# Minibinder design against a Deferribacterales cyclic nucleotide-binding domain-containing protein

Target sequence: MKTSAAILKKNPKFADFSEAEMEEFLSYFTKESYNAGRLILKEGDKGDRFCIIAEGEVGISKDVNDQTCIFLNNLKAGDFFGEMAILTGYPRSANATASTMVAILSITADRLTEMKTAHPVIFSKFVWIMAKTVSERMFKLEERLSGILNASLSENFL

Starting binder sequence: QEAAIRAIPLKLDKKDQKKLKKLVKKFRKELEKVFEAIESGDSEALEEALAALREAAAELYRFMEENGIDADVYFYGDYKEILKRLKQ

A model of the two together, with the target as the first chain:
């Protein structure tokens, strides 16, 4: 009853999934649970996976040295992480730590390849969701780059 | 701490700033081709678009790493919240 499917069905990004498609989609995922404070993904971990937050909050950070990390973001139920590694093949990711008790759904690249073969329509809908998420983040990147360039130009022209 | 967030912008010369902007634009353009390929229904076009996206991403990320730019700050960072925490 209280399932991760119910949470995702309410997410507008999944609006194009039928009930049958959602059930099949989620069959490729593994459920994981973490107590607050537990590390979910560490930079350099073997086996990249894409994660959907079904419940709770996840802190994203980067290590500066052995004792210090930098906060980057706090993701909430319905948010994703790991999409850059899966979509682009680039292996780097930040640390993901459970900020609260967290339930996630995860899928490996190997399982995604299985989905591509067995259910190409569902695969293509998922790629769309991942690409849209990356597109939103690229917009933020472009905004920051514009700010960097404007600041540099101001120094040069004043 | 602020070094990881701010270390990069003011140390790139104009040539490298232009290069970074070009690489970001190329990555976004290849990402748009992924949407177009999905809309076409052509699975071979989608494979080609994803391969091109991966190449553009590798080029962008390599440039960022070579220049001390933390891509995760730019992709995942909540800039407003990061600045708030740095003041504390």
């Amino acid at each position: 009853m209280k399932t991760s499917a119910a949470i995702l069905k309410k997410n507008p990004k999944f609006a194009d999934f039928s009930e049958a498609e959602m059930e099949e989609f989620l069959s490729y995922f593994t459920k994981e649970s973490y107590n607050a404070g537990r590390l979910i993904l560490k930079e350099g971990d073997k086996g990249d996976r894409f994660c959907i937050i079904a419940e709770g909050e996840v802190g994203i950070s980067k290590d500066v040295n052995d004792q210090t990390c930098i906060f980057l973001n706090n993701l909430k139920a319905g948010d994703f992480f790991g999409e850059m590694a899966i979509l682009t093949g680039y292996p780097r990711s930040a640390n993901a730590t459970a900020s609260t008790m967290v339930a996630i759904l995860s899928i490996t690249a190997d399982r995604l390849t299985e989905m591509k073969t067995a259910h190409p329509v569902i695969f293509s809908k998922f790629v769309w969701i991942m690409a849209k998420t990356v597109s939103e983040r690229m917009f933020k990147l472009e905004e920051r780059l514009s700010g960097i360039l404007n600041a540099s130009l101001s120094e040069n022209f004043l | 701490q602020e070094a990881a967030i701010r270390a990069i912008p003011l140390k790139l010369d104009k040539k490298d700033q232009k290069k970074l902007k070009k690489l970001v634009k190329k990555f976004r353009k290849e990402l748009e081709k992924v949407f177009e390929a999905i809309e076409s229904g052509d699975s071979e076009a989608l494979e080609e678009a994803l391969a091109a996206l991966r190449e553009a991403a590798a080029e962008l990320y390599r440039f960022m790493e070579e220049n001390g730019i933390d891509a995760d700050v730019y992709f995942y960072g909540d800039y407003k919240e990061i600045l708030k925490r740095l003041k504390q």

The site on this cyclic nucleotide-binding domain-containing protein ran along a largely hydrophobic helical surface from Ser124 to Leu149, flanked by Met84 to Tyr90 and a strand around Leu72. The 88-residue binder laid its first helix along that surface, its second beside Leu87, and its short third helix between Arg137 and the strand.

All structures were computer models, and every effect on binding was predicted from them rather than measured. Each candidate was compared with the parent sequence, the best design up to that point, which was initially the starting binder.

## The long helical surface and the neighboring strand

I38A+F75W was predicted to bind more weakly. In the binder's first helix, Ala38 still reached the target's Trp128 but lost the contact isoleucine had made with Val127. In the third helix, Trp75 kept the target's Met84 and Met138 while giving up Arg137 and Leu141. The larger ring may have fitted poorly, although the shortened side chain at 38 could also have been responsible.

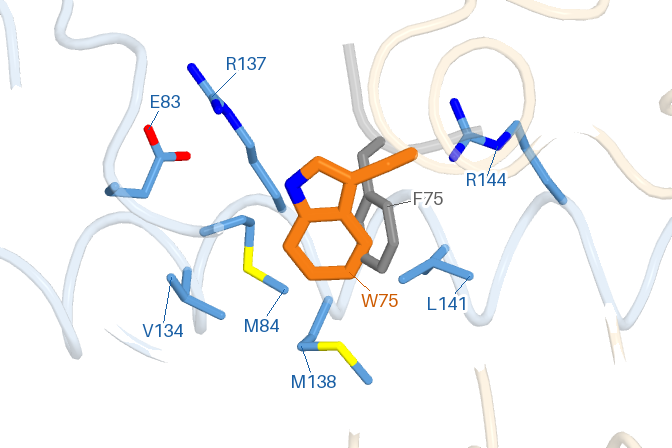
F75W near the target's Met84, Arg137, Met138 and Leu141, with the old side chain in gray, the new one in orange and target residues in blue. Here and below, any dashes link polar atoms that lie close in one sampled model; the text follows the consensus of the predictions, so the two can differ.

With V24A+I38R+Y74V, predicted affinity fell sharply. Binder Ala24 met the target's Leu141 instead of Met138 and Glu142, and Val74 kept Leu141 but fell short of Ile148. Arg38 formed hydrogen bonds to the target's Ser124 and left Val127. Those bonds apparently could not make up for reduced hydrophobic contact across the mutated positions.

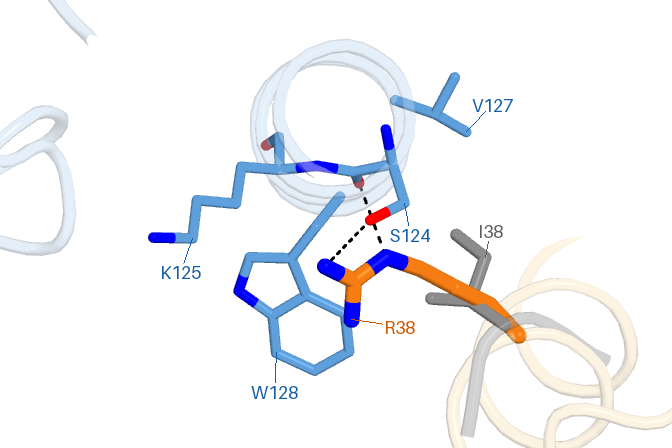
I38R beside the target's Ser124, Val127 and Trp128.

P9W+Q17S was expected to be a weaker binder. Trp9, in the binder's opening loop, added the target's Leu149 to proline's contact with Ile148, while Ser17 stayed against Leu149 as glutamine had. The contacts did not explain the decline, though proline's rigidity may have helped shape the loop.

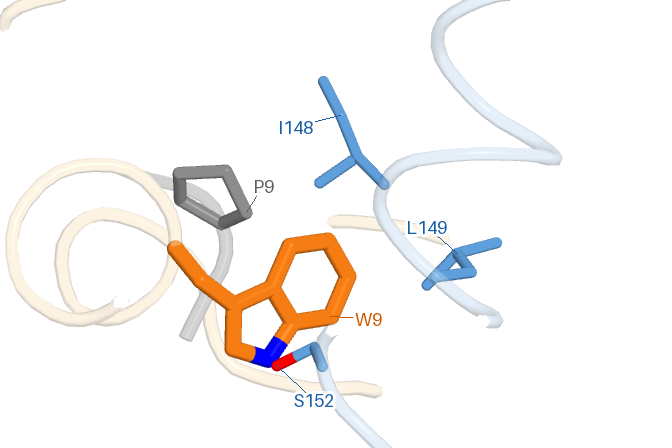
P9W with the target's Ile148, Leu149 and Ser152.

L20I+D78E was predicted to be damaging. Ile20 in the binder's first helix retained the target's Leu145. In the loop after the third helix, Glu78 preserved the backbone hydrogen bond to the target's Leu72 but lost aspartate's contact with Asn73. That loss, or isoleucine's lower preference for helices, might have accounted for the result.

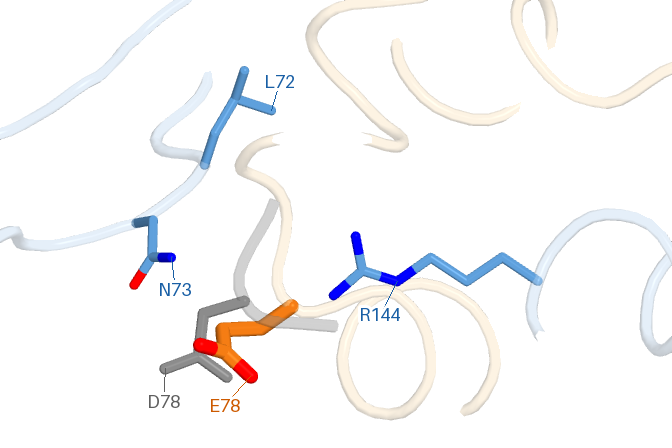
D78E next to the target's Leu72, Asn73 and Arg144.

Predicted binding was far worse for L31K+E81N, and the complex could not be modelled reliably. In the parent sequence, Leu31 had nestled among the target's Ala131, Val134 and Ser135, and Glu81 in the fourth helix had rested against Phe71. Burying lysine's charge in the leucine's place was a plausible cause, but the mutations were not tested separately.

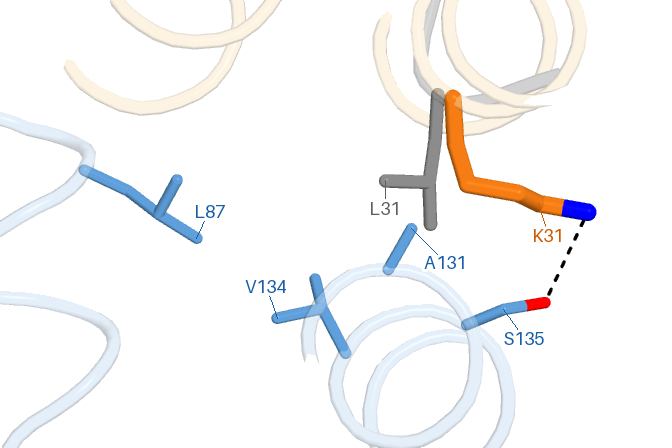
L31K among the target's Leu87, Ala131, Val134 and Ser135.

## The patch around Leu87 and the edges of the site

K14Q+L50A was predicted to bind much more weakly. Binder position 14 had no consistent contact with the target before or after. Leu50, in the second helix, had only grazed the target's Leu87 and Val127, and alanine lost even that. Such small contact changes hardly explained the drop, so Leu50 may have helped hold the binder's own helices in place.

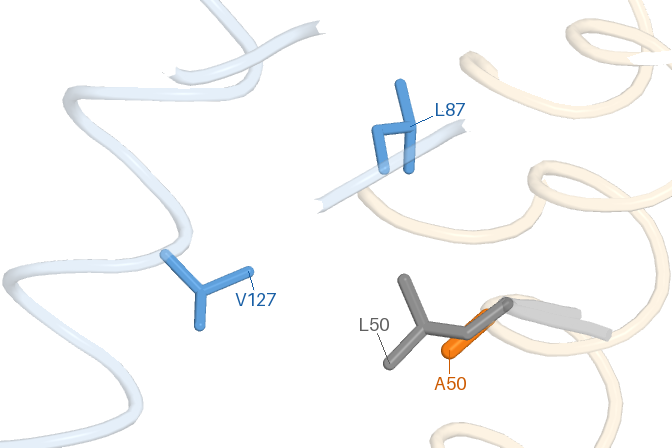
L50A opposite the target's Leu87 and Val127.

Q1H+F35R+D72Y was expected to be a far weaker binder. Binder position 1 remained peripheral. Phe35 had spread over the target's Trp128, Ala131, Lys132 and Ser135, whereas arginine kept only Trp128. Tyr72, in the third helix, gained contact with the target's Met84 and Ser93 but forfeited aspartate's salt bridge to Lys62. Either the reduced hydrophobic cover or the broken charge pair could have been costly.

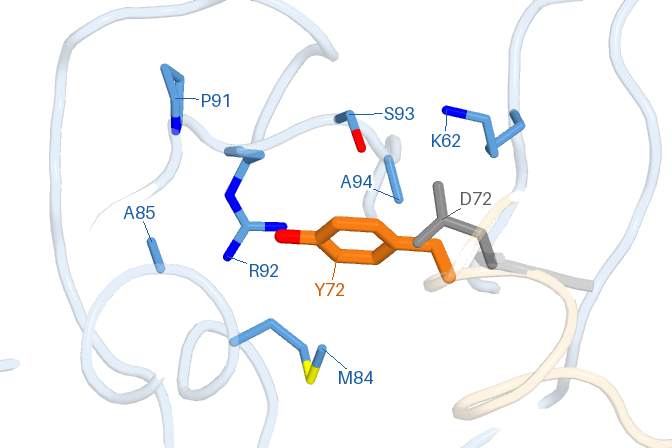
D72Y with the target's Lys62, Met84, Ser93 and Ala94.

Predicted affinity dropped steeply with L20E+R54I, which yielded no trustworthy model of the complex. Binder Leu20 had lain against the target's Leu145, a poor partner for a charged glutamate. Arg54, in the second helix, had skimmed the target's Ile86 to Gly89, where isoleucine could offer no side-chain hydrogen bonds. Without a reliable structure, both explanations remained tentative.

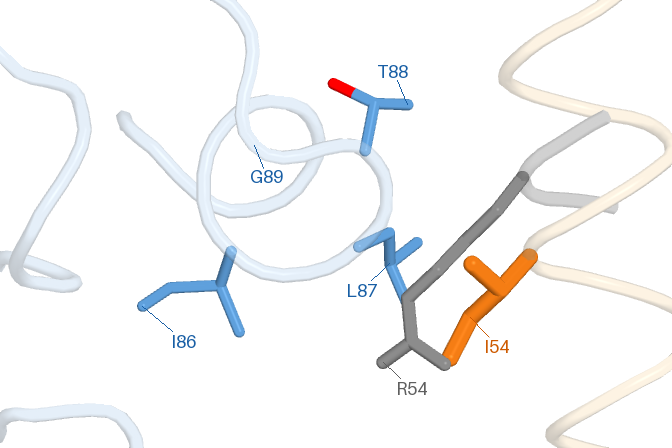
R54I near the target's Ile86, Leu87, Thr88 and Gly89.

## The surface around Leu141 and Arg144

Y74M+F75I was predicted to bind more tightly and became the parent sequence. In the binder's third helix, Met74 kept the target's Leu141, lost Ile148 and gained a hydrogen bond to Arg144 through its backbone. Ile75 held Arg137 and Met138 but released Met84 and Leu141. The binder's Lys18 and Lys21 also came into contact with the target. Replacing both rings with aliphatic side chains may have let the helix settle more comfortably, though neither mutation could be credited alone.

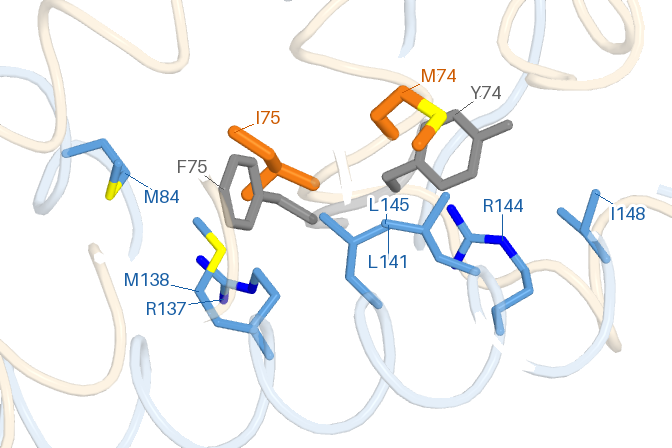
Y74M+F75I near the target's Arg137, Met138, Leu141 and Arg144.

Y61F+M74L+G77M was predicted to be advantageous and was carried forward as the new parent sequence, retaining Ile75. Phe61, in the binder's second helix, added the target's Met138 to tyrosine's contacts with Met84 and Tyr90. Leu74 kept Leu141 and the bond to Arg144 while also reaching Leu145. Where the loop's Gly77 had only brushed the target's Leu72, methionine lay against it, and its backbone bonded to Arg144. The binder shifted as well, bringing its Met64 onto the target's Leu141. Fuller coverage of these hydrophobic residues was a likely source of the combined gain.

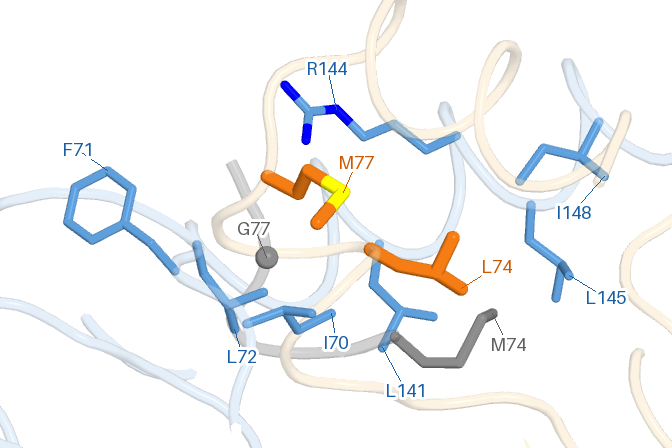
M74L+G77M with the target's Leu72, Leu141, Arg144 and Leu145.

Q17M+M64G+D78G was predicted to be severely damaging. Binder Met17 added the target's Leu145 and Ile148 to glutamine's contact with Leu149, but Gly64 abandoned Leu141, and position 78 remained marginal. The binder moved, separating its Phe61 from the target's Met138 and its Glu65 from Tyr90. Glycine removes hydrophobic surface and tends to destabilize helices, so the second helix may have lost its footing.

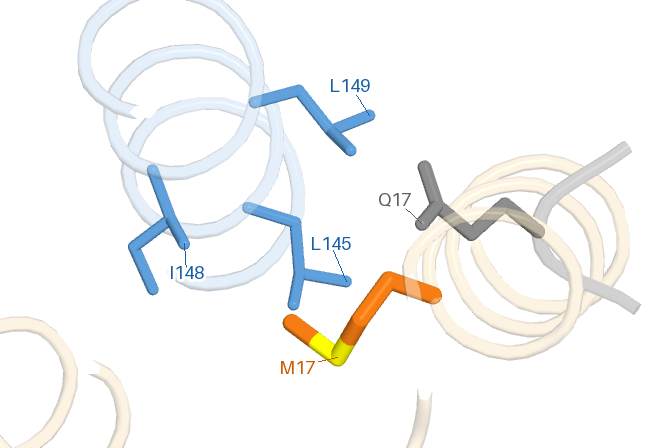
Q17M beside the target's Leu145, Ile148 and Leu149, with the old binder overlaid on the new pose.

V24F+Y79E left predicted affinity about the same, and the parent sequence was kept. Binder Phe24 extended valine's contact with the target's Glu142 to Met138, Leu141 and Leu145. In the fourth helix, Glu79 replaced tyrosine's contact against the target's Arg144 with a salt bridge. Losses elsewhere may have offset these gains, including the bond from binder Arg28 to Ser135 and the contact of binder Met77 with Leu72.

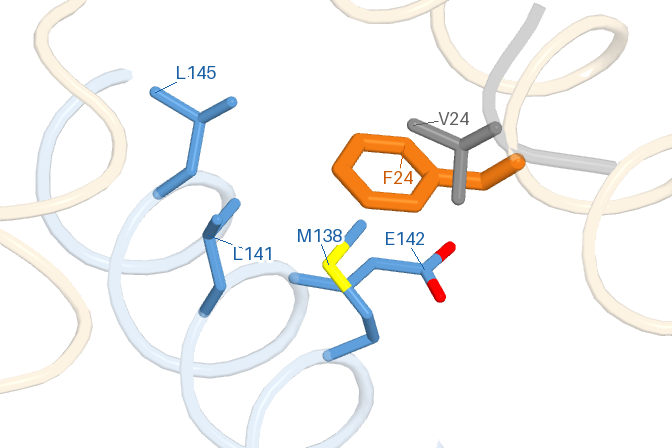
V24F with the target's Met138, Leu141, Glu142 and Leu145.

## The stretch from Ser124 to Glu142

R28L+F35W+V73Q was predicted to bind far worse. Binder Arg28 had hydrogen-bonded to the target's Ser135 and paired with Glu142, and leucine traded those polar links for contact with Met138 and Phe139. Trp35 kept the target's Trp128 but not Ala131 or Lys132, while Gln73 sat closer against Leu72 than valine had. The lost polar links and an ill-fitting larger ring were both plausible causes.

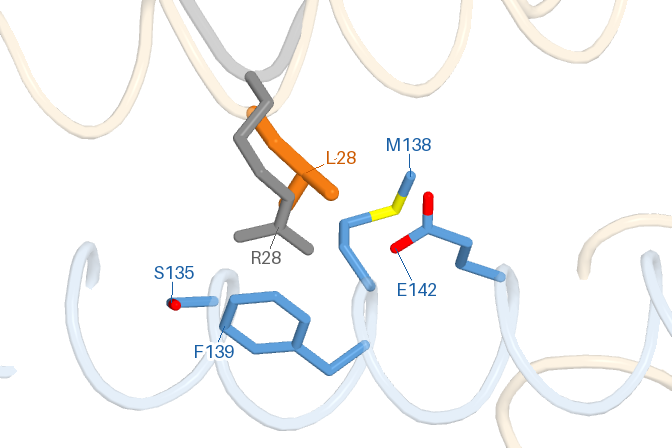
R28L with the target's Ser135, Met138, Phe139 and Glu142.

I38V+Y79E was predicted to be tolerated, with no clear change in affinity, and was not adopted. Binder Val38 lost the target's Ser124 but held both Val127 and Trp128, unlike the earlier alanine and arginine. Glu79 again formed a salt bridge with the target's Arg144, and the binder's Ile82 again came away from Ile148, perhaps cancelling any benefit.

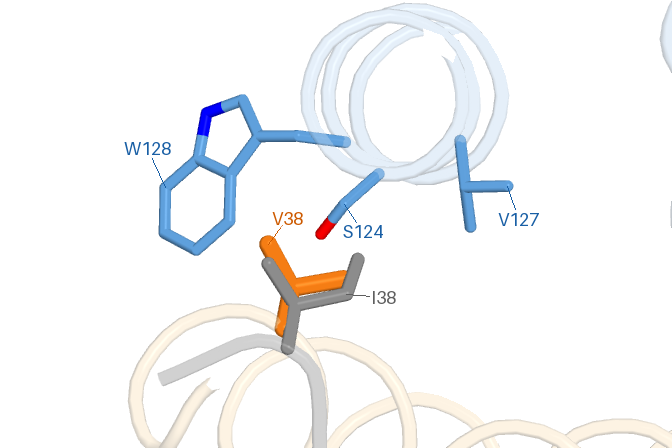
I38V next to the target's Ser124, Val127 and Trp128.

For F35L+L50F, predicted affinity fell substantially. Binder Leu35 kept the target's Trp128 and Ala131 but lost Lys132, as arginine and tryptophan had. Phe50 made firmer contact with the target's Leu87, yet the binder's Phe27, Arg28 and Phe61 each lost an interaction. A bulkier residue at 50 may have nudged the helices out of place, compounding the thinner coverage at 35.

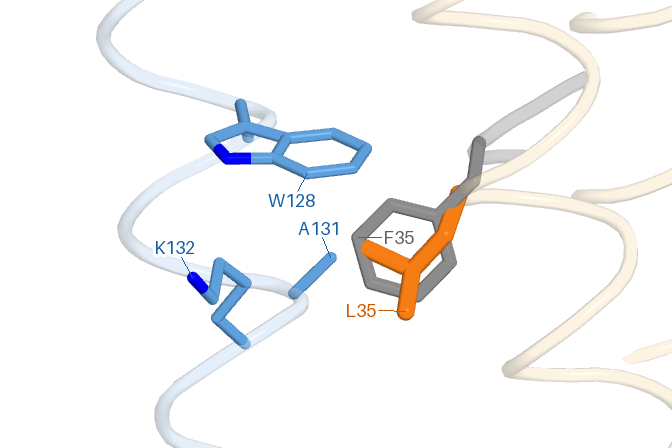
F35L with the target's Trp128, Ala131 and Lys132.

## What the target wants from a binder

The best design carried Y61F+Y74L+F75I+G77M relative to the start. It was predicted to bind far more tightly than the starting binder, and its interface was modelled with confidence.

Final binder sequence: QEAAIRAIPLKLDKKDQKKLKKLVKKFRKELEKVFEAIESGDSEALEEALAALREAAAELFRFMEENGIDADVLIYMDYKEILKRLKQ

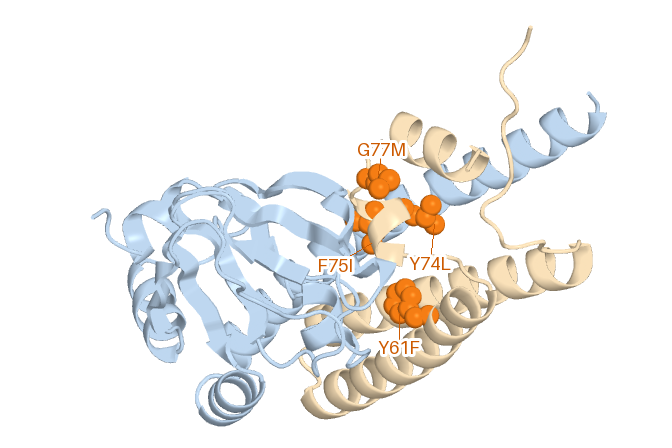
The final complex, with the target in pale blue, the binder in pale orange and side chains that differ from the start as orange spheres.

The predictions favored a hydrophobic stripe along the binder's first helix: Leu20 against the target's Leu145, Leu31 against Ala131 and Val134, Phe35 across Trp128 to Lys132, and isoleucine or valine at 38 against Val127. Around the target's Met138, Leu141 and Leu145, they favored the binder's Phe61 and Met64 together with medium-sized aliphatic residues at 74 and 75, plus Met77 against Leu72.

Polar links accompanied this hydrophobic core. Binder Arg28 engaged the target's Ser135 and Glu142, Glu47 paired with Lys116, Asp70 and Asp72 lay by Lys62 and Ser93, and Tyr76 bonded to Asn73 and Arg137. The backbone at binder positions 74 and 77 held the target's Arg144, while an added salt bridge from 79 brought no evident predicted gain.

Because mutations always came in groups, the cautions were inferences. The predictions argued against charges in the hydrophobic stripe, glycine at 64, tryptophan at 75, removing Arg28 or Asp72, and replacing Phe35 or Leu50 with either larger or smaller side chains. Extra contact at one position was often outweighed when the same candidate disturbed the fit elsewhere.